User: What surface of the target does this nanobody cover?

Model: A largely helical patch with adjoining loops, mixing nonpolar and polar side chains, on a helix-turn-helix transcriptional regulator from Ligilactobacillus saerimneri. All structures and outcomes here are computed predictions, and none is a measurement.

User: These are the sequences, numbered straight along each chain rather than by an antibody scheme.

Target: MNTWDDLLKNQTALTKEEVYIIDSLSSLVVQRIKRGITQAELAKQMGMSQSQLARLENLDYFPEITMLYKYTAGLAAQIENNKKI

Starting nanobody: QVQLVESGGGLVQAGGSLTLSCVASGRTFRKYSMGWFRQAPGKEREFVAAIGAYSGRTNYADSVKGRFTISRDDAKNTVYLQMNSLKPEETAVYYCAATRLTLYVSDPELYGYWGQGTQVTVSS

This is the structural model for those sequences.
Amino acid sequence: MNTWDDLLKNQTALTKEEVYIIDSLSSLVVQRIKRGITQAELAKQMGMSQSQLARLENLDYFPEITMLYKYTAGLAAQIENNKKI
Amino acid sequence: QVQLVESGGGLVQAGGSLTLSCVASGRTFRKYSMGWFRQAPGKEREFVAAIGAYSGRTNYADSVKGRFTISRDDAKNTVYLQMNSLKPEETAVYYCAATRLTLYVSDPELYGYWGQGTQVTVSS
Repeated sequence: MNTWDDLLKNQTALTKEEVYIIDSLSSLVVQRIKRGITQAELAKQMGMSQSQLARLENLDYFPEITMLYKYTAGLAAQIENNKKI
Repeated sequence: QVQLVESGGGLVQAGGSLTLSCVASGRTFRKYSMGWFRQAPGKEREFVAAIGAYSGRTNYADSVKGRFTISRDDAKNTVYLQMNSLKPEETAVYYCAATRLTLYVSDPELYGYWGQGTQVTVSS
């Protein structure tokens, strides 16, 4: 597990790929918030607990790029689910 | 959770300078992007400047570019706003704010933590 504290302890500047991942996650979280989708709703679509999603959004660990895809898919699924009413 | 306390406000003549400080309580200060906002009487709260958590990227409102400088000292859990060449229309309560997000830092709706504000008065 790579934590943010581990990265910062090494005093290495973030790579372009790491910046892309963080910025992409921030953009996705903004989408969730602006659409009024709760952490509980999105976590259910992602197959994880609300507390697991909260840790991801707090950057308690450095997410793999596959997590961005899972987040994106979860948002799309919840948006579509919200239209079925 | 983080608590924010601003200081350094006061009365200054037009053309003068002030430095605002915002001290954060908490072990995870370096994980927050920090922003300064201001609210003049009868107006909406507006973005002034922000500094990103990890990259230290800075953003400024167009009206303050070249005159204001935001910086941070993660060892002291403090963010600073150096304000130079102050104008009377910059009289406002200045607020420090924090968010875990790294983008859209000019949007006050996306900040989860706010200080109580410090008054800046620029006399003509």

How would L103→P in the binder's CDR3 change the interaction with the target?

Model: It is predicted to weaken it. Neither the start nor this variant settles into a reliable pose, so contacts cannot explain the difference. The starting sequence remains the working design.

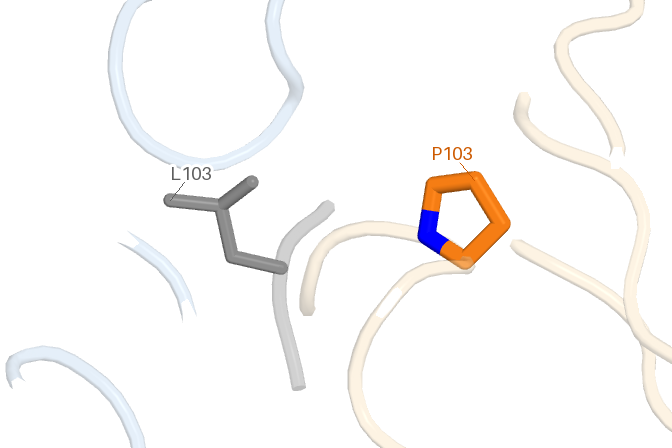
L103→P, with the old side chain gray and the new one orange; target residues, blue in these close-ups, are too distant to appear here. Each close-up shows one of several predicted models, with close polar atoms joined by dashes; the description keeps to bonds found in a majority of the models.

User: How does Y54→L/L110→E change affinity?

Model: It probably lowers it, by the prediction. This trims an aromatic ring from CDR2 and puts a charge in place of a CDR3 leucine. The binder's placement stays uncertain, and neither substitution can be singled out. Both are dropped.

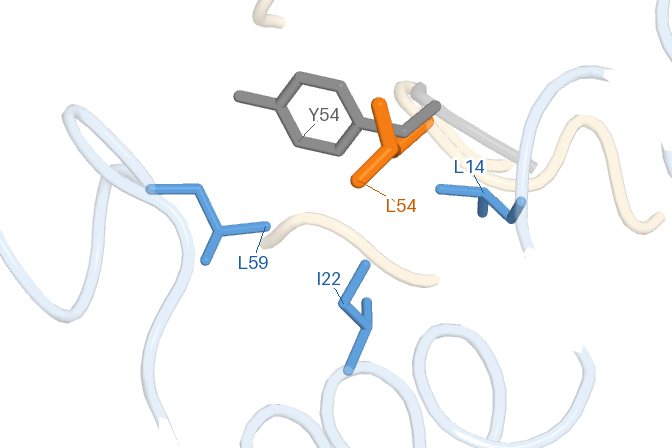
Y54→L, with target residues L14, I22 and L59.

User: Rate R100→D/L103→H as a modification to binding.

Model: Harmful, most likely, in the model. The pair reverses one CDR3 charge and makes a nearby position more polar. There is still no dependable pose to interpret, and the start is retained.

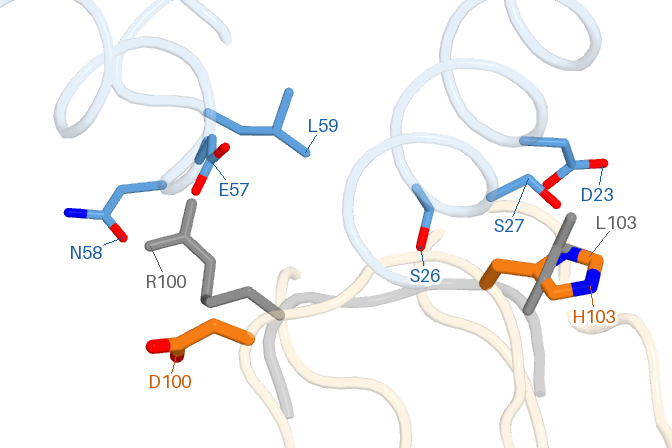
R100→D/L103→H, with target residues D23, S26, S27, E57, N58 and L59.

User: Consider L103→I. Does it raise, lower or preserve binding?

Model: It raises predicted binding greatly. A well-defined pose appears, with I103 resting against the target's helical D23, S26 and S27. Isoleucine is as large and nonpolar as leucine but branches closer to the backbone, so I infer that shape matters here, perhaps by steadying the loop against the helix. This becomes the working design.

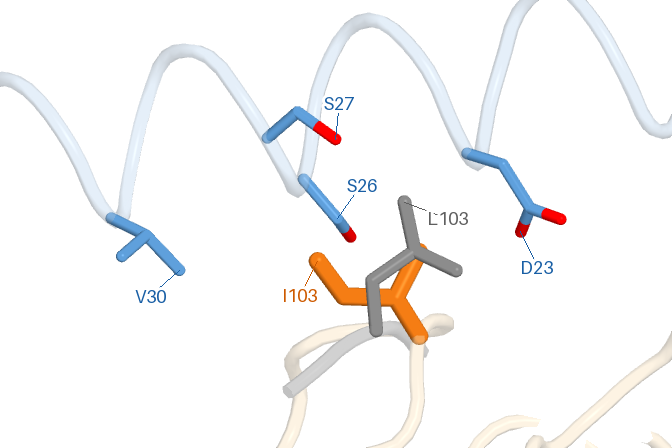
L103→I, with target residues D23, S26, S27 and V30.

User: What would L110→G do to the interaction?

Model: It would weaken it sharply, according to the prediction. In the working design, the binder's L110 lies against the target's V30 and I33, farther along the same helix. Glycine removes that side chain and loosens the backbone, and the pose becomes unreliable. This suggests that the leucine is a hydrophobic anchor, and it stays.

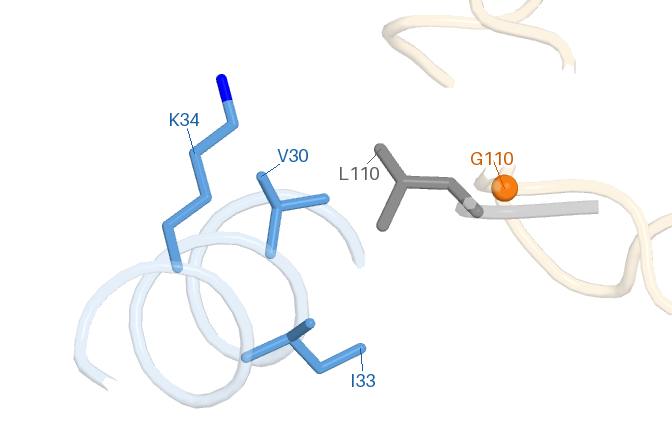
L110→G, with target residues V30, I33 and K34.

User: How does K31→S/L110→P affect affinity?

Model: Predicted affinity probably falls. Position 31 in CDR1 still touches the target's W4, but P110 reaches only I33, giving up V30. The pose shifts: the binder's Y54 leaves V19 and I22, while its T28 finds L8 and its R100 trades N58 for W4 and a hydrogen bond to the L59 backbone. Poorer coverage of nonpolar helix residues may be the cost, though the substitutions are not tested apart. Neither is kept.

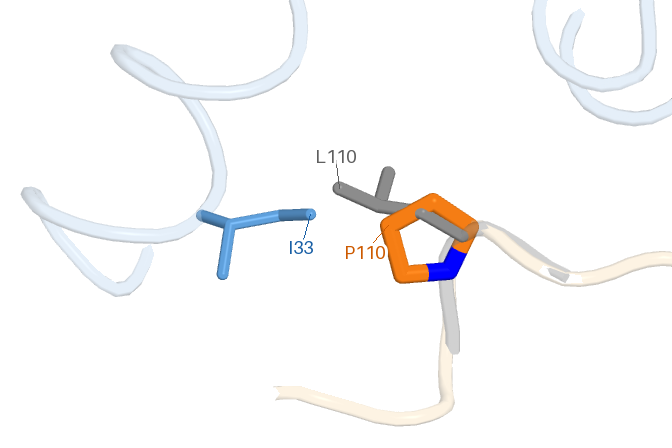
L110→P, with target residue I33.

User: How do you rate K31→T/S55→P?

Model: Most likely harmful to modelled binding. T31 keeps the contact with the target's W4, while proline in CDR2 loses the serine's faint touch on V19 and D23. The binder shifts, gaining a salt bridge from its R27 to D5 and more contact with W4. However, its Y54 leaves I22, R100 leaves N58 and L101 leaves V30. The gains apparently do not make up for those losses, and the variant is set aside.

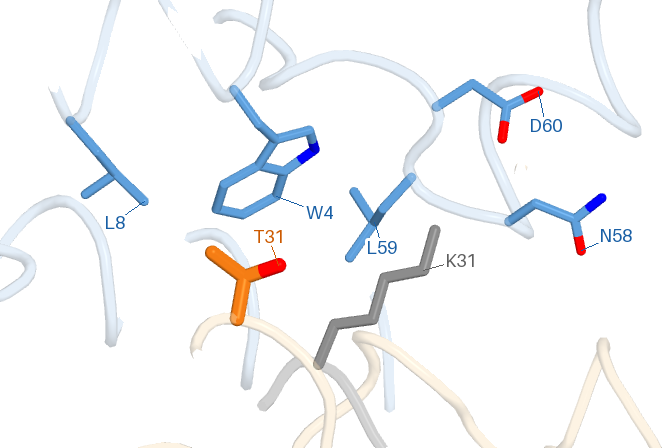
K31→T, with target residues W4, L8, N58, L59 and D60.

User: Does R27→Q/I103→S raise, lower or preserve binding?

Model: It lowers it in the prediction. Position 27 in CDR1 has no lasting contact either way. S103 replaces the isoleucine's packing with hydrogen bonds to the target's S26 and S27, and CDR1 gains polar contacts with L8 and D5. Meanwhile the binder's L101 leaves S26, T102 loses its bond to the I22 backbone, and Y54 trades V19 for L59. Nonpolar bulk may suit this site better than hydrogen bonding, though R27→Q could contribute. The working design stands.

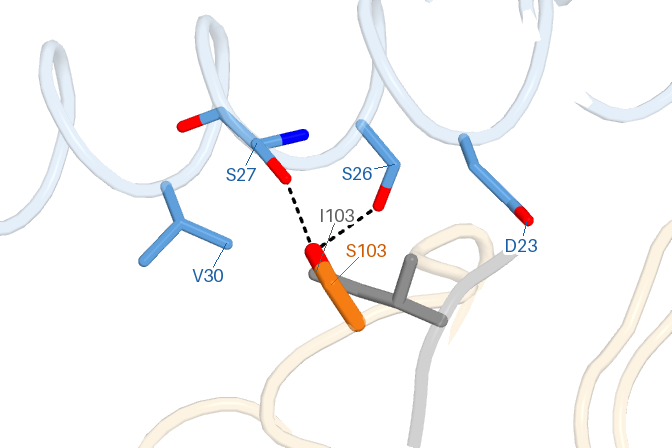
I103→S, with target residues D23, S26, S27 and V30.

User: How would Y54→F/R100→I change the interaction?

Model: It is expected to strengthen it. Y54 touches the target's L14, V19 and I22, whereas F54 keeps L14 and I22, leaves V19, and reaches W4 and L59. I100 retains the arginine's contact with N58 and adds L59. Elsewhere, the binder's K31 and R57 form salt bridges with D60 and D23, and I103 reaches V30, although T102 loses its bond to I22. Shedding a hydroxyl and a charge plausibly suits these greasy surroundings, but the credit belongs to the pair. Both enter the working design.

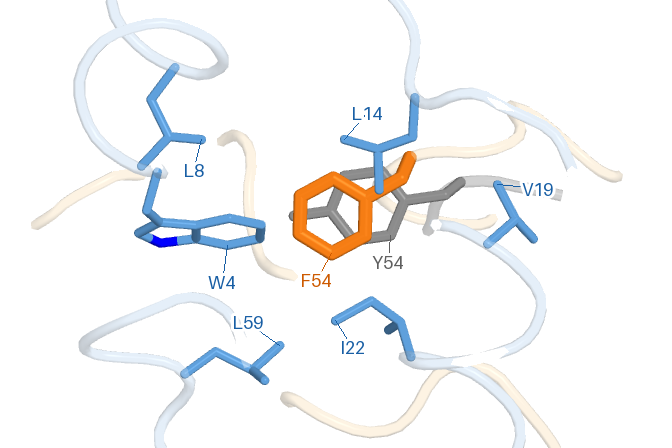
Y54→F, with target residues W4, L8, L14, V19, I22 and L59.

User: What does G112→D do to affinity?

Model: It probably leaves predicted affinity unchanged. Neither residue at this CDR3 position engages the target consistently. The binder's F54 loses contact with L59, at no evident cost. The working design keeps its glycine.

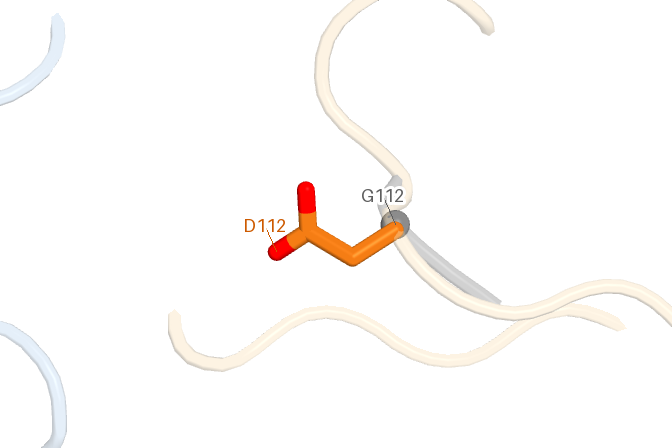
G112→D, with no target residue near enough to draw.

User: Rate R57→S/Y104→P for binding.

Model: Neutral, most likely, as computed. CDR2 loses the salt bridge from R57 to the target's D23, and CDR3 loses the contact between Y104 and V30. The binder's F54 and I100 also leave L59, and I103 leaves V30. New contacts from K31 to W4, F54 to V19 and T102 to I22 may compensate. The pair is not adopted.

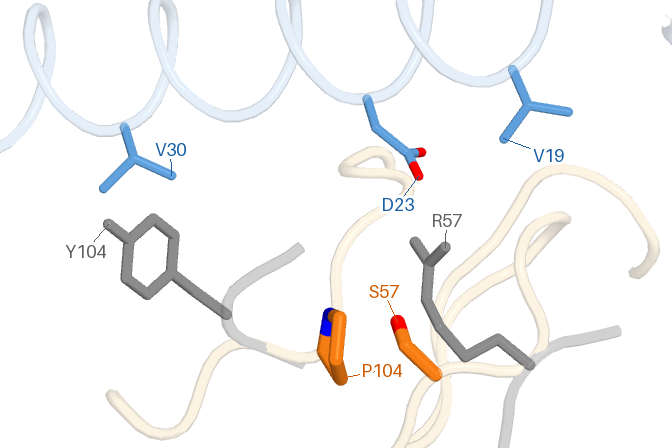
R57→S/Y104→P, with target residues V19, D23 and V30.

User: Consider A53→S/G112→D. Is binding raised, lowered or preserved?

Model: Preserved, the model suggests. Neither position 53 in CDR2 nor position 112 holds a contact before or after, which may be why polar replacements are tolerated. The binder's T102 gains contact with I22, while F54 leaves L59 and I103 leaves V30. The working design is unchanged.

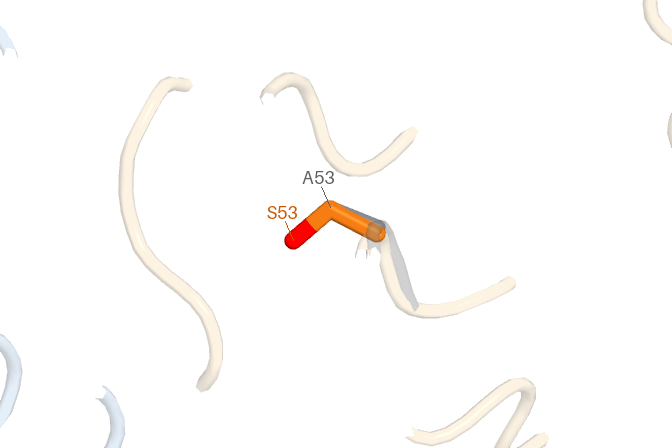
A53→S, with no target residue close enough to show.

User: How would Y104→P alone change the interaction?

Model: It likely wouldn't change its predicted strength. Proline gives up the tyrosine's contact with the target's V30, and the binder again loses I103 on V30 and both F54 and I100 on L59. In exchange, K31 meets W4, F54 meets V19 and T102 bonds to the I22 backbone. The tyrosine looks dispensable, but this variant is not carried forward.

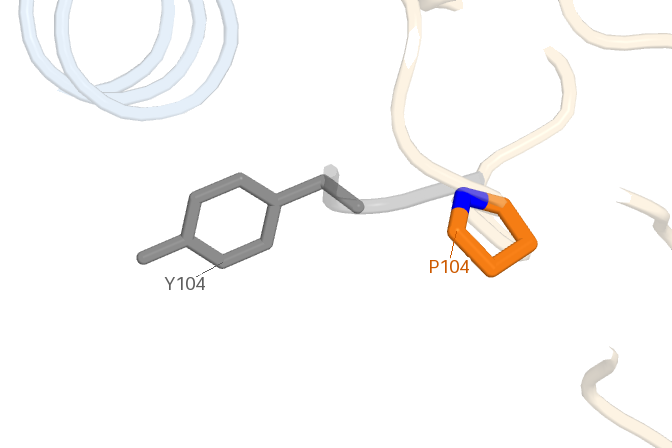
Y104→P, with the old binder overlaid on the new pose and no target residue within drawing range.

User: How does Y104→P/G112→D change affinity?

Model: It probably raises predicted affinity, although each substitution is neutral alone. Neither new residue makes steady contact with the target. The binder's T102 regains its hydrogen bond to the I22 backbone, while Y104 on V30, I103 on V30, F54 on L59 and the K31 salt bridge to D60 all go. These contacts do not explain the gain, since Y104→P alone restores the same bond. A joint effect on the shape of CDR3 is one possibility. Both join the working design.

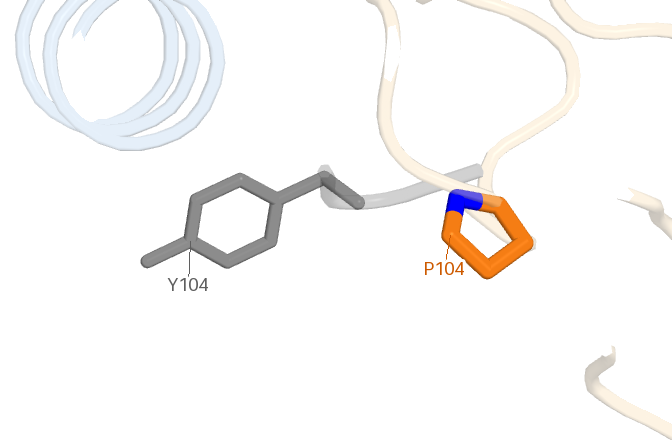
Y104→P as modelled together with G112→D, with no target residue near enough to appear.

User: How would you rate A53→S/R57→S?

Model: Most likely neutral for predicted binding. Position 53 stays out of contact, and S57 loses the salt bridge to the target's D23 with nothing replacing it. That bridge again seems to add little, as is common when water competes for the charges. Neither substitution is taken up.

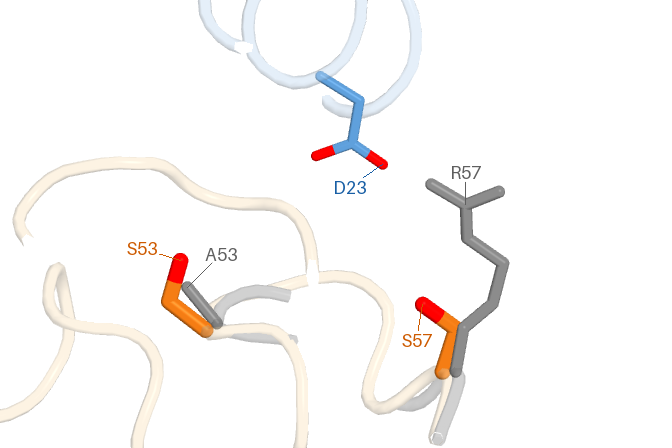
A53→S/R57→S, with target residue D23.

User: Does L101→F raise, lower or preserve binding?

Model: It lowers computed binding. In CDR3, L101 sits against the target's S26, V29 and V30. Phenylalanine keeps these and extends to I33, but the binder's neighbouring I100 loses N58. The larger ring may nudge the loop out of place, so touching more of the target need not mean fitting it better. Leucine stays.

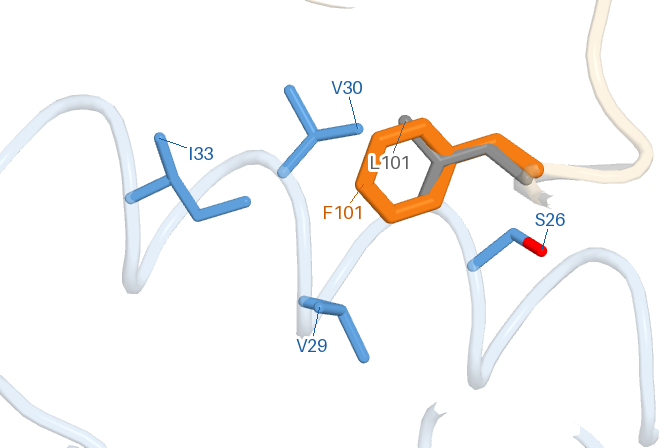
L101→F, with target residues S26, V29, V30 and I33.

User: How would R30→S alter the interaction?

Model: It likely wouldn't, going by the prediction. R30 in CDR1 leans on the target's L8, and serine loses that contact with no other change. It appears to contribute little, and the working design carries on with arginine.

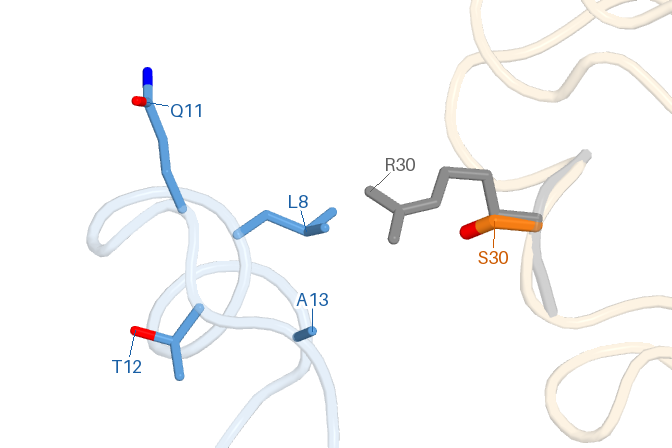
R30→S, with target residues L8, Q11, T12 and A13.

User: What happens to affinity with K31→V/L110→R?

Model: It probably drops steeply, as modelled. In the working design, K31 hydrogen-bonds to the backbone of the target's N58, and L110 covers V30 and I33. The variant has no trustworthy pose. Arginine would bring a charge to that nonpolar patch, close to the target's positive K34, while valine cannot make the lysine's side-chain hydrogen bonds. Either could matter, and both are discarded.

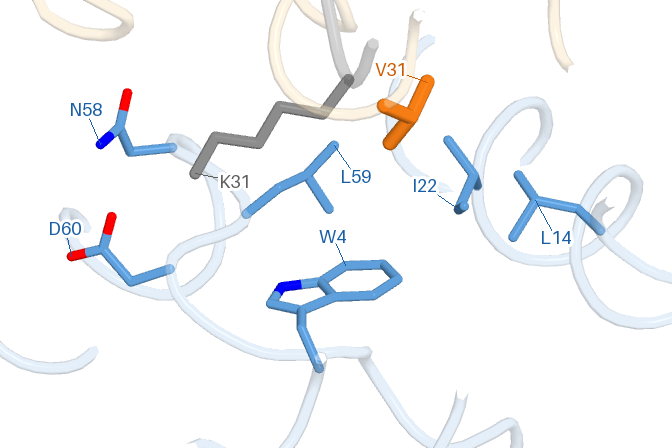
K31→V, with target residues W4, L14, I22, N58, L59 and D60.

User: Rate L101→M/L110→F as a change to binding.

Model: Harmful, most likely, in the prediction. M101 keeps the target's V29 and V30 but loses S26. F110 keeps V30 and I33 and extends to K34. Both remain hydrophobic, so leucine's shape may matter at one or both sites. The working design keeps its leucines.

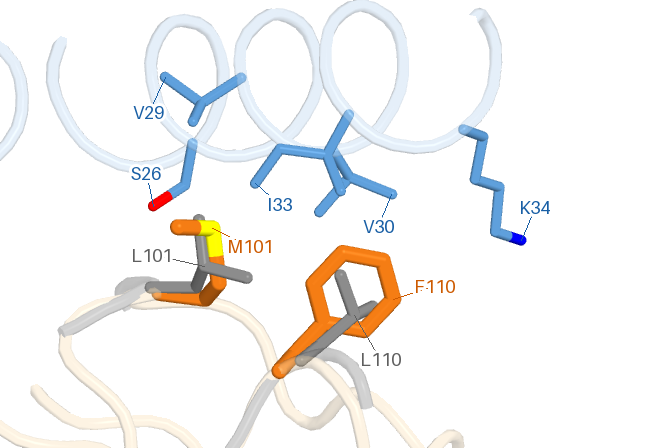
L101→M/L110→F, with target residues S26, V29, V30, I33 and K34.

User: Which design comes out best overall?

Model: The one carrying Y54→F/R100→I/L103→I/Y104→P/G112→D. Its predicted binding is far better than the start's, and its interface is modelled with confidence.

Final nanobody: QVQLVESGGGLVQAGGSLTLSCVASGRTFRKYSMGWFRQAPGKEREFVAAIGAFSGRTNYADSVKGRFTISRDDAKNTVYLQMNSLKPEETAVYYCAATILTIPVSDPELYDYWGQGTQVTVSS

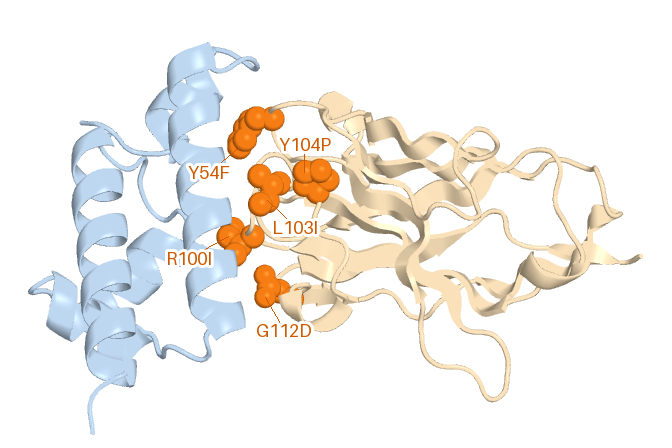
The whole final complex, with the target pale blue, the binder pale orange and the side chains that differ from the start as orange spheres.

User: What does this target want from a binder?

Model: The predictions favor well-fitted nonpolar side chains along the target's helix from I22 to I33. CDR3 supplies I103 against D23, S26 and S27, L101 against S26, V29 and V30, and L110 against V30 and I33. Beside them, the binder's T102 hydrogen-bonds to D23, S26 and the I22 backbone, and its D107 pairs with K34, though neither is tested by substitution.

They also favor, as a pair, phenylalanine at binder position 54, among the target's W4, L14, V19 and I22, and isoleucine at 100, against N58. P104 and D112 help only together, without steady contacts of their own. The binder's R30, A53 and R57 tolerate serine.

The changes to avoid are replacing I103, enlarging L101 to phenylalanine and stripping the side chain from L110. Every variant that alters L110 or K31 fares worse, although K31 is never changed alone. Overall, the predictions favor close nonpolar fit over simply adding hydrogen bonds, salt bridges or bulk.